Side-chain recognition between an antibody Fv and a CopC domain

The target was a CopC domain-containing protein from Caulobacterales, possibly a single domain of the full protein. The binder was an antibody Fv.

Target sequence: MPIKIKTQRTGRAVLMSVGLLCASFAMAQAHTMERAVSIASNAVLQTAPETFTVSYVHPARFGSVQLRTATGETVPIRYQPPANATTTFTIPLPKLAPDSYRLTWRVIAEDGHVMTGNVTFTIARR

Starting Fv: VH: QVQLVQSGAELKKPGSSVKVSCKASGYTFTKSSINWVKQAPGQGLEWIGRIDPKDGNTHYNQDFKDKATLTVDKSTNTAYMELSSLRSEDTAVYYCARISYGNFVDWGQGTLVTVSS VL: DIQMTQSPSTLSASVGDRVTITCKASENIGLFLSWYQQKPGKAPKLLIYGASSLQTGVPSRFSGSGSGTDFTLTISSLQPDDFATYYCGQIFNESLTFGQGTKVEVK

The two are predicted to dock like this:
Amino acid sequence: MPIKIKTQRTGRAVLMSVGLLCASFAMAQAHTMERAVSIASNAVLQTAPETFTVSYVHPARFGSVQLRTATGETVPIRYQPPANATTTFTIPLPKLAPDSYRLTWRVIAEDGHVMTGNVTFTIARR
Amino acid sequence: QVQLVQSGAELKKPGSSVKVSCKASGYTFTKSSINWVKQAPGQGLEWIGRIDPKDGNTHYNQDFKDKATLTVDKSTNTAYMELSSLRSEDTAVYYCARISYGNFVDWGQGTLVTVSS
Amino acid sequence: DIQMTQSPSTLSASVGDRVTITCKASENIGLFLSWYQQKPGKAPKLLIYGASSLQTGVPSRFSGSGSGTDFTLTISSLQPDDFATYYCGQIFNESLTFGQGTKVEVK
Repeated sequence: MPIKIKTQRTGRAVLMSVGLLCASFAMAQAHTMERAVSIASNAVLQTAPETFTVSYVHPARFGSVQLRTATGETVPIRYQPPANATTTFTIPLPKLAPDSYRLTWRVIAEDGHVMTGNVTFTIARR
Repeated sequence: QVQLVQSGAELKKPGSSVKVSCKASGYTFTKSSINWVKQAPGQGLEWIGRIDPKDGNTHYNQDFKDKATLTVDKSTNTAYMELSSLRSEDTAVYYCARISYGNFVDWGQGTLVTVSS
Repeated sequence: DIQMTQSPSTLSASVGDRVTITCKASENIGLFLSWYQQKPGKAPKLLIYGASSLQTGVPSRFSGSGSGTDFTLTISSLQPDDFATYYCGQIFNESLTFGQGTKVEVK
């Protein structure tokens, strides 16, 4: 399961009045390299999604995406990513039957670091 | 105006070592890795390794892990490659290059290292 | 390591010809493929990144296509400045490899 989907800043104006600074300090030191996804890992969805979106704090270039079924069969994805570096990638998904899926993607940061992500999710039967 | 300026040609005897420099300008040195590439006479390009100037971390092609040592000096924006125990097959032009989003976007002019008895 | 195989090794062509060079990766590398041009005595120069995106300042007669394992560099109408050696390169798993090169020379 992904560790973090989004970075969230605490509400400083409200929290400052009650002296919550110590807790905020401890949490602030753990907030690097955050990303956000539109389908959380291990989600059970009642409706097949039309897209998958991933967002990063810093711009990246898209490298690859692969979708596989529970039995390991590859499901083709047709995606034309942005040419330039961007923070958000919206990947179109094919029509997905009820099943469990694993989506794996790779992007590359400016410094040359490859960032790999994956989520698993299930499309429920009716 | 990114520039990578390398040190001059070297003529070396077998068994010695050589240290090639690559001075960077025109960008923030700690934001891109410096990569080194070998090109033997009449041959193609072979990646040696990279160094991340931010923390000095290195990654080497396995064929060069006992041959090349990569370092940086952040105070002078300079990367170094040292080749040890030189042999005739180490004769080549050596390039430094800056990576951006996985591509070698800027290259040094190359340094010819010749190893002969 | 991912092996990159270029074809052909040498190509004789005339000014005005359409030139096609191929690069095959030993495993699926998505779009992590770049093309470089090198002239004798000079450093390589980036032409194409992300398999098909044209680097700034590169003439539009250069184009790239493909994804996964099979990639193509095309020069739509060869110019005198285009006689050079061309390399593909990849960074899929942070271990960079280059193809062997394709020399484009005067027919």

The site comprised two strand segments, R61 to S64 and R106 to V114, the latter interrupted by a turn at E110 and D111, together with nearby loop residues including A60, P81 and A85. Target residues carry no prefix, while H: and L: mark the binder's heavy and light chains, each numbered sequentially. All structures and binding outcomes here were computed, and none was measured by experiment. Each trial was built on and compared with the reference, the best design up to that point, which at first was the starting Fv.

The first trial was H:N103->Y, in CDR-H3, where the asparagine only brushed R61. This replacement was predicted to decrease affinity greatly. No dependable complex emerged, possibly because the position had too little room for a ring.

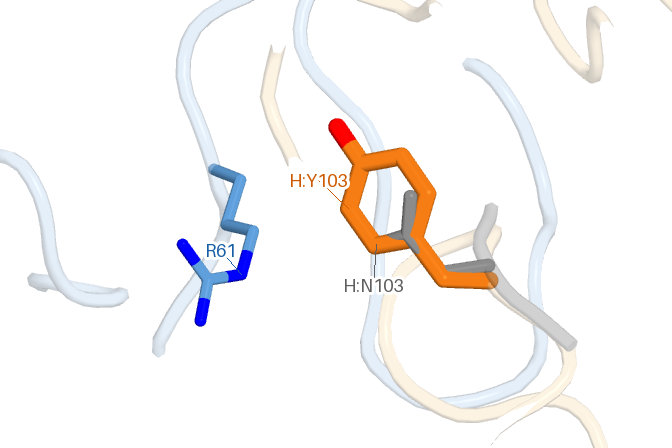
H:N103->Y beside target R61, with the old side chain in gray, the new one in orange and target residues in blue. These views use one predicted model apiece and draw its polar contacts as dashes; the text follows the consensus of the predictions, so the two can differ.

The next trial combined H:Y101->V + L:F32->H + L:Y49->H. H:Y101 lay against A60, R61, A85, I108, A109 and E110, and shared a backbone hydrogen bond with E110. L:F32 rested on G63 and R106 to I108, and the framework residue L:Y49 on R61. Predicted binding after these replacements was sharply reduced. The Fv could not be placed reliably. Exchanging large aromatic groups for smaller or more polar ones probably cost packing, though the blame could not be apportioned.

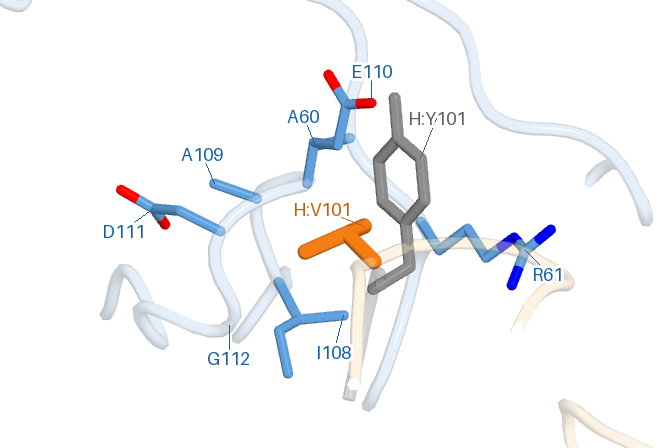
H:Y101->V near target A60, R61 and I108 to G112, with the variant overlaid on the reference pose.

In H:S100->Y + H:Y101->W + L:L31->T, the serine had grazed R61 and E110, next to the broadly packed tyrosine. L:L31 had touched P81 and formed a backbone hydrogen bond with G63. The predicted outcome was a large loss of affinity. The binding mode was uncertain. Adjacent bulky rings may have crowded CDR-H3, but the threonine could also have contributed.

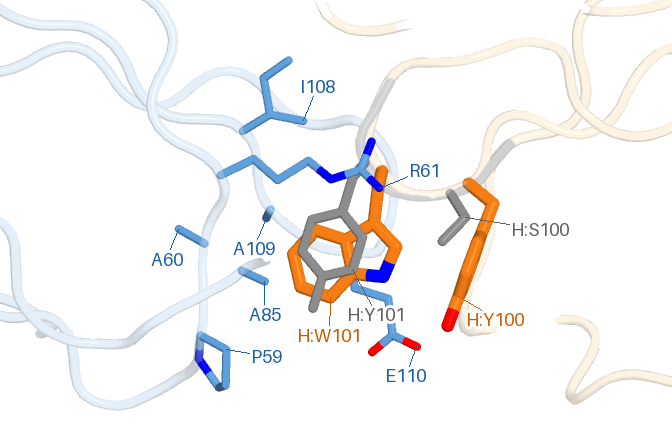
H:S100->Y + H:Y101->W among target P59 to R61, A85 and I108 to E110.

H:R50->K exchanged a CDR-H2 arginine that lightly touched G112. The replacement left predicted affinity essentially unaltered and was not retained. Lysine made the same faint contact, while H:D52 came close to the like-charged D111 and L:E94 settled against H113. Either long cation apparently served at this marginal position.

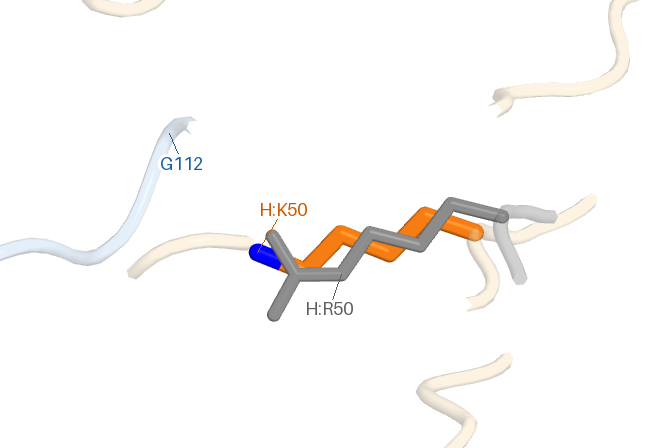
H:R50->K beside target G112.

H:G102->H put a side chain on a CDR-H3 glycine that skimmed I108 and G112. Modelled binding was much weaker afterwards. No credible arrangement was found. Glycine permits close approach and unusual backbone angles, and histidine may have denied the loop either.

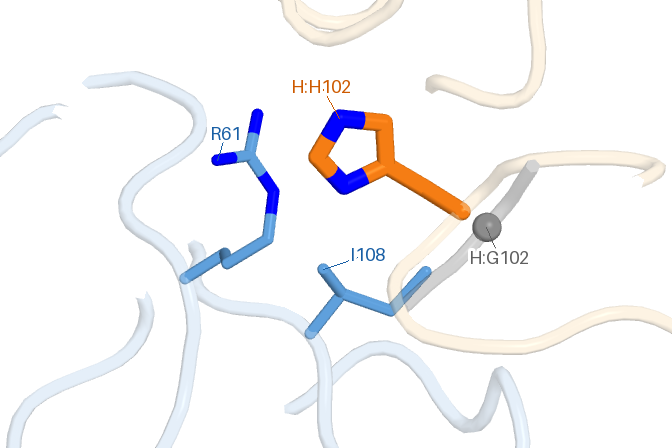
H:G102->H near target R61 and I108.

L:S95->T altered a CDR-L3 residue with no persistent target contact. The predicted outcome was no appreciable change in affinity, and the reference stood. Threonine also stayed clear of the target, so its extra methyl group presumably had little to act on.

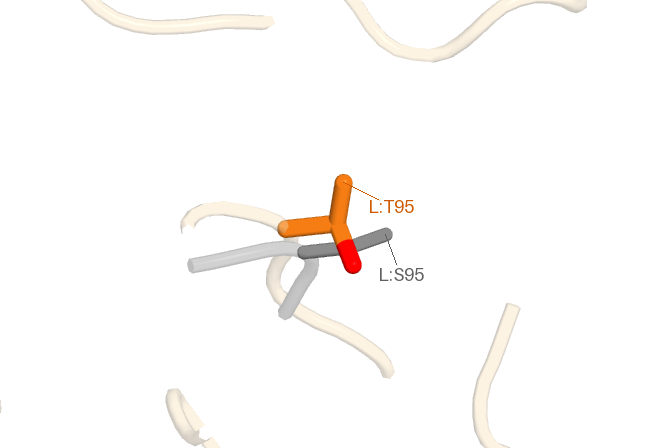
L:S95->T, with no target residue near enough to be drawn.

Another trial joined H:S100->N + L:G30->R + L:L31->V. The serine had marginal contact with R61 and E110, and the glycine with G63 and S64, while the leucine met G63 through its backbone and packed against P81. Together the replacements were predicted to lower affinity severely. The complex was poorly defined. Arginine may have obstructed the approach to the target strand, or valine fallen short of P81, but no replacement was tested alone.

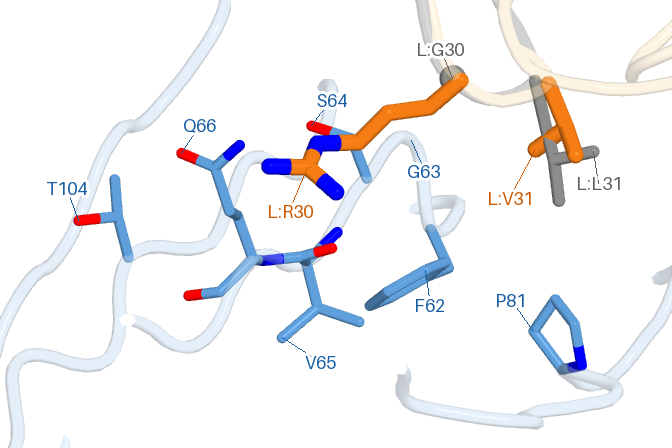
L:G30->R + L:L31->V near target F62 to Q66, P81 and T104, with the variant overlaid on the reference pose.

H:G102->N returned to the glycine lying just over I108 and G112. Computed binding after the replacement fell steeply. As with histidine, no trustworthy pose remained. That a smaller side chain fared similarly suggested a need for glycine's compactness or backbone freedom.

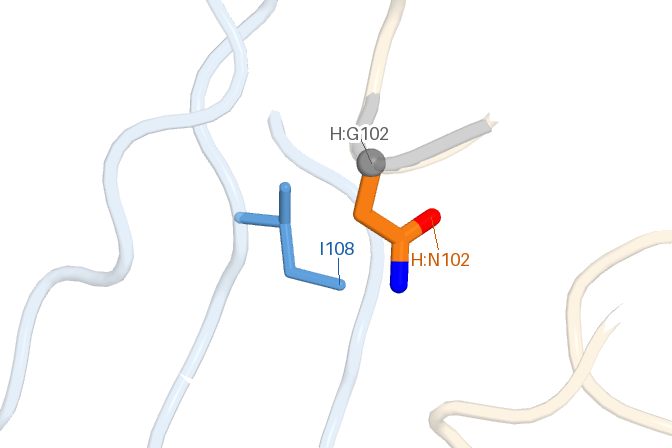
H:G102->N beside target I108.

H:N103->Q lengthened the amide at the fringe of R61 by a methylene group. The predicted outcome was a clear loss of affinity. Glutamine nevertheless formed a hydrogen bond to R61, so the contacts did not explain the result. Taken with tyrosine, it hinted that this position disfavored anything larger than asparagine.

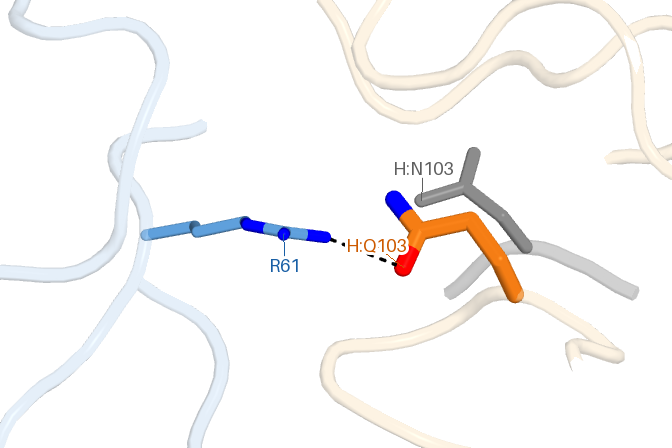
H:N103->Q beside target R61.

H:S33->N changed a CDR-H1 serine that scarcely reached D111. The replacement was predicted to increase affinity, and the variant became the reference. Asparagine hydrogen-bonded to the backbone of D111, and the two main chains formed a bond as well. H:K54 gained a salt bridge with D111, although H:D52 also drew near that carboxylate. L:E94 packed against H113, and L:F32 lost touch with V107. The longer polar side chain probably helped secure the exposed turn.

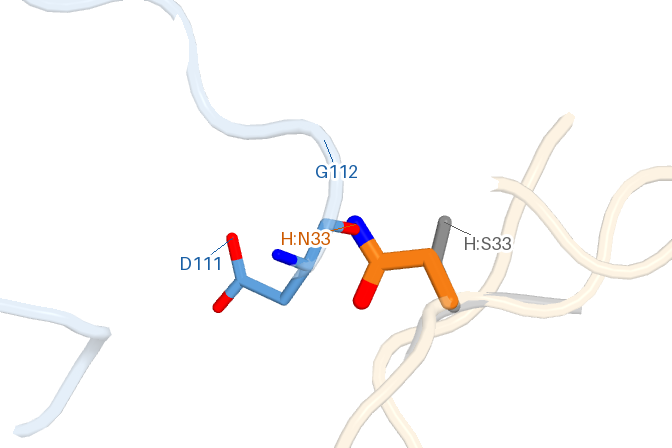
H:S33->N near target D111 and G112, with the earlier binder overlaid on the variant's pose.

H:Y101->V was then tried alone, removing the ring that spanned A60, R61, A85 and I108 to E110. Predicted binding was greatly reduced. The Fv had no well-defined placement. A short, branched side chain probably could not bridge these segments, and this replacement might by itself have accounted for the earlier result with the two histidines.

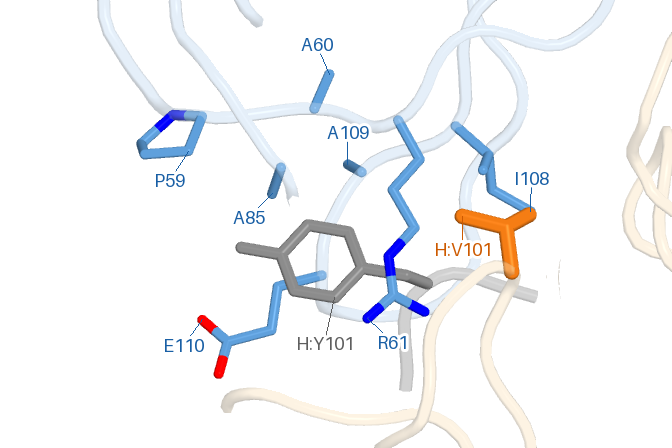
H:Y101->V among target P59 to R61, A85 and I108 to E110, with the variant overlaid on the reference pose.

L:E94->P replaced a CDR-L3 glutamate that lay along H113 and V114 and hydrogen-bonded to the V114 backbone. The predicted outcome was a major loss of affinity. Proline made no lasting contact. The main-chain bond from H:N33 to D111 also disappeared, as did the packing of L:I91 on I108. Proline lacks glutamate's reach and hydrogen-bonding groups and constrains the backbone, so the disturbance plausibly spread across the interface.

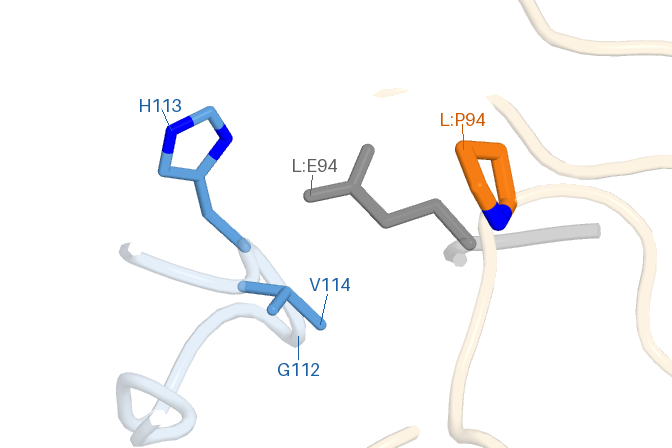
L:E94->P near target G112, H113 and V114.

L:F92->W enlarged a CDR-L3 ring that rested on R106, a residue it also engaged through a backbone hydrogen bond. This replacement was predicted to raise affinity and was carried forward. Tryptophan kept both interactions and extended to S64, while L:F32 regained V107 and reached V114. The wider indole probably covered more of the neighboring strands, and such rings are well suited to lying against arginine.

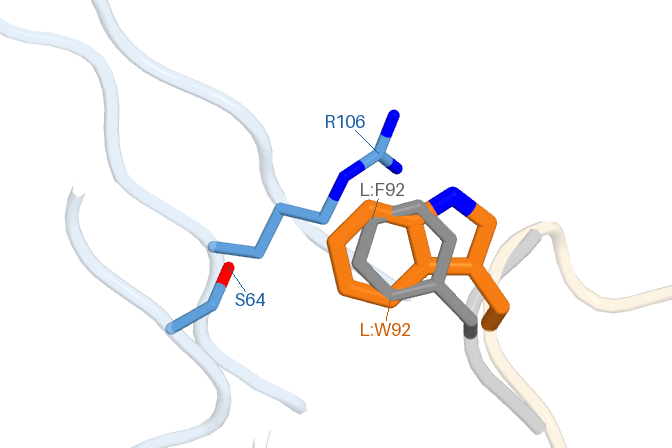
L:F92->W beside target S64 and R106.

H:Y101->W + L:F32->G + L:N93->Y followed. The tyrosine held its usual place between A60 and E110, the phenylalanine covered G63, R106 to I108 and V114, and the asparagine hydrogen-bonded to R106. Modelled binding after the combination was far weaker. No convincing complex formed. Removing the L:F32 ring was a plausible cause, but not an isolated one. Tryptophan at H:101 had appeared only alongside other replacements, so its own effect remained unknown.

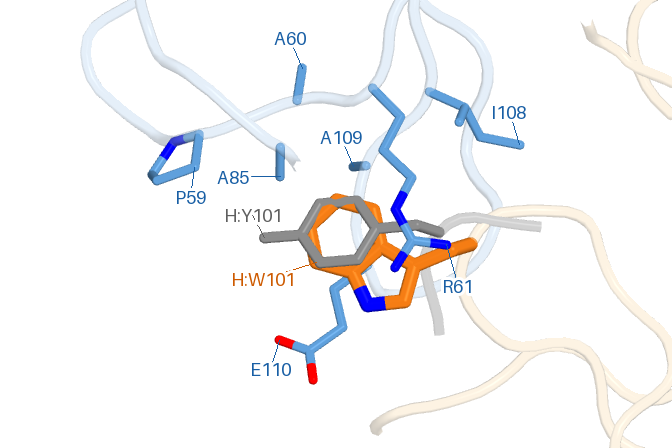
H:Y101->W among target P59 to R61, A85 and I108 to E110.

H:I99->G removed a CDR-H3 side chain that packed against G112. The predicted outcome was a gain of affinity, making this variant the reference. Glycine only grazed E110. Moreover, the main-chain bond of H:N33 to D111, the H:K54 salt bridge and the bond from L:N93 to R106 were all lost. The contacts offered no explanation, although relief of crowding or strain in the loop was conceivable.

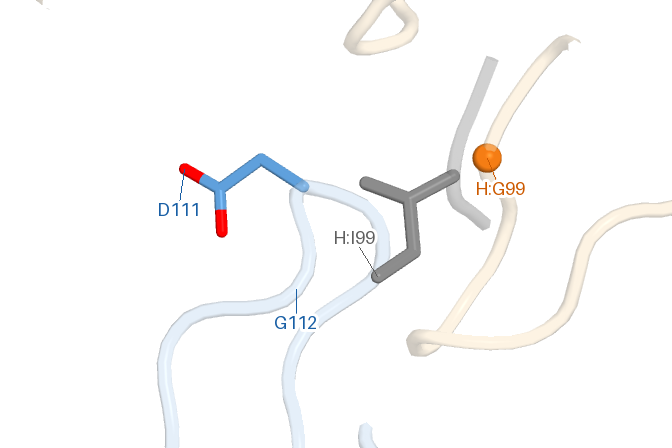
H:I99->G near target D111 and G112.

H:Y101->E substituted a carboxylate for the ring nestled among A60, R61, A85 and I108 to E110. The replacement was predicted to decrease affinity drastically. The pose could no longer be assigned with confidence. Although R61 offered a positive charge, glutamate presumably suited neither the nonpolar surfaces nor the nearby E110 and, like valine, supplied no flat face for packing.

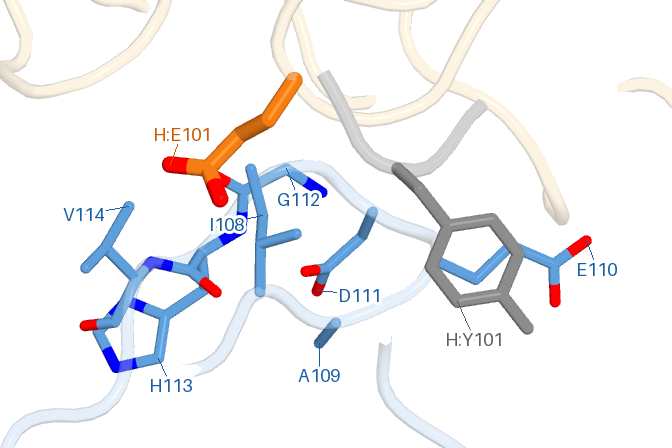
H:Y101->E near target I108 to V114, with the variant overlaid on the reference pose.

In H:D52->R + H:Y101->F + L:I91->Y, the aspartate had sat near the like-charged D111, the tyrosine had made its broad contact from A60 to E110, and the isoleucine had touched I108. Predicted binding improved, and all three replacements were kept. Arginine packed against D111, though no salt bridge was seen. Phenylalanine preserved the tyrosine's contacts, including the backbone bond to E110, suggesting that the hydroxyl was dispensable. L:Y91 continued to rest on I108. Relief of charge repulsion was a reasonable explanation, but no single replacement could be credited.

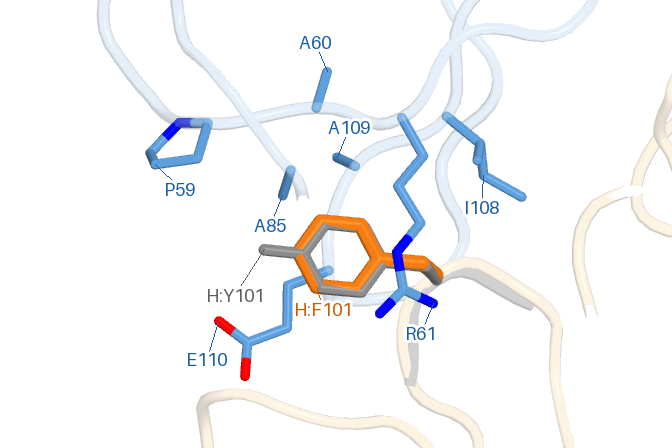
H:Y101->F among target P59 to R61, A85 and I108 to E110.

That variant was the best overall. It carried H:S33->N + H:D52->R + H:I99->G + H:Y101->F + L:I91->Y + L:F92->W, had a confidently modelled interface, and was predicted to bind far better than the starting Fv.

Final Fv: VH: QVQLVQSGAELKKPGSSVKVSCKASGYTFTKSNINWVKQAPGQGLEWIGRIRPKDGNTHYNQDFKDKATLTVDKSTNTAYMELSSLRSEDTAVYYCARGSFGNFVDWGQGTLVTVSS VL: DIQMTQSPSTLSASVGDRVTITCKASENIGLFLSWYQQKPGKAPKLLIYGASSLQTGVPSRFSGSGSGTDFTLTISSLQPDDFATYYCGQYWNESLTFGQGTKVEVK

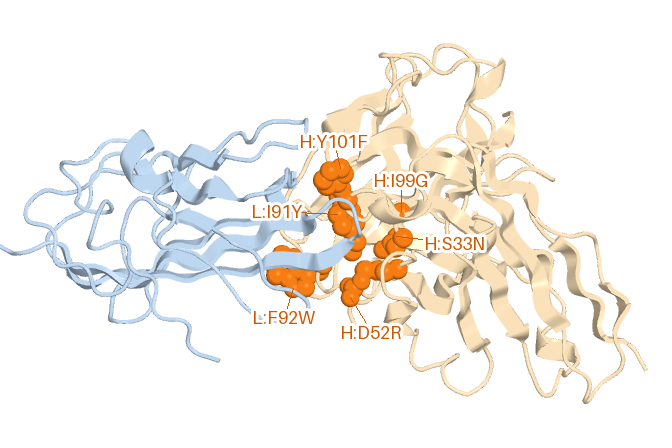
The whole final complex, with the target in pale blue, the binder in pale orange and side chains that differ from the start as orange spheres.

The predictions favored a binder that laid aromatic rings across this target's strands and met its backbone with hydrogen bonds. The central requirement was a phenylalanine or tyrosine at H:101, spanning A60, R61, A85 and I108 to E110. Tryptophan was preferred at L:92, over S64 and R106. The best design also placed L:F32 and L:Y91 on I108, L:Y49 on R61 and L:L31 against G63 and P81, although these positions were never varied singly. Along the turn and the following strand, the predictions favored polar partners: asparagine at H:33 for the D111 backbone, and glutamate at L:94 for H113 and V114. Arginine at H:52, facing D111, was supported only as part of a combination.

Around the central ring, the predictions favored compact residues, with glycine at H:99 and H:102 and asparagine at H:103. They weighed against valine or glutamate at H:101, added bulk at H:102 or H:103, and proline at L:94. Conservative replacements at the peripheral H:50 and L:95 made little computed difference.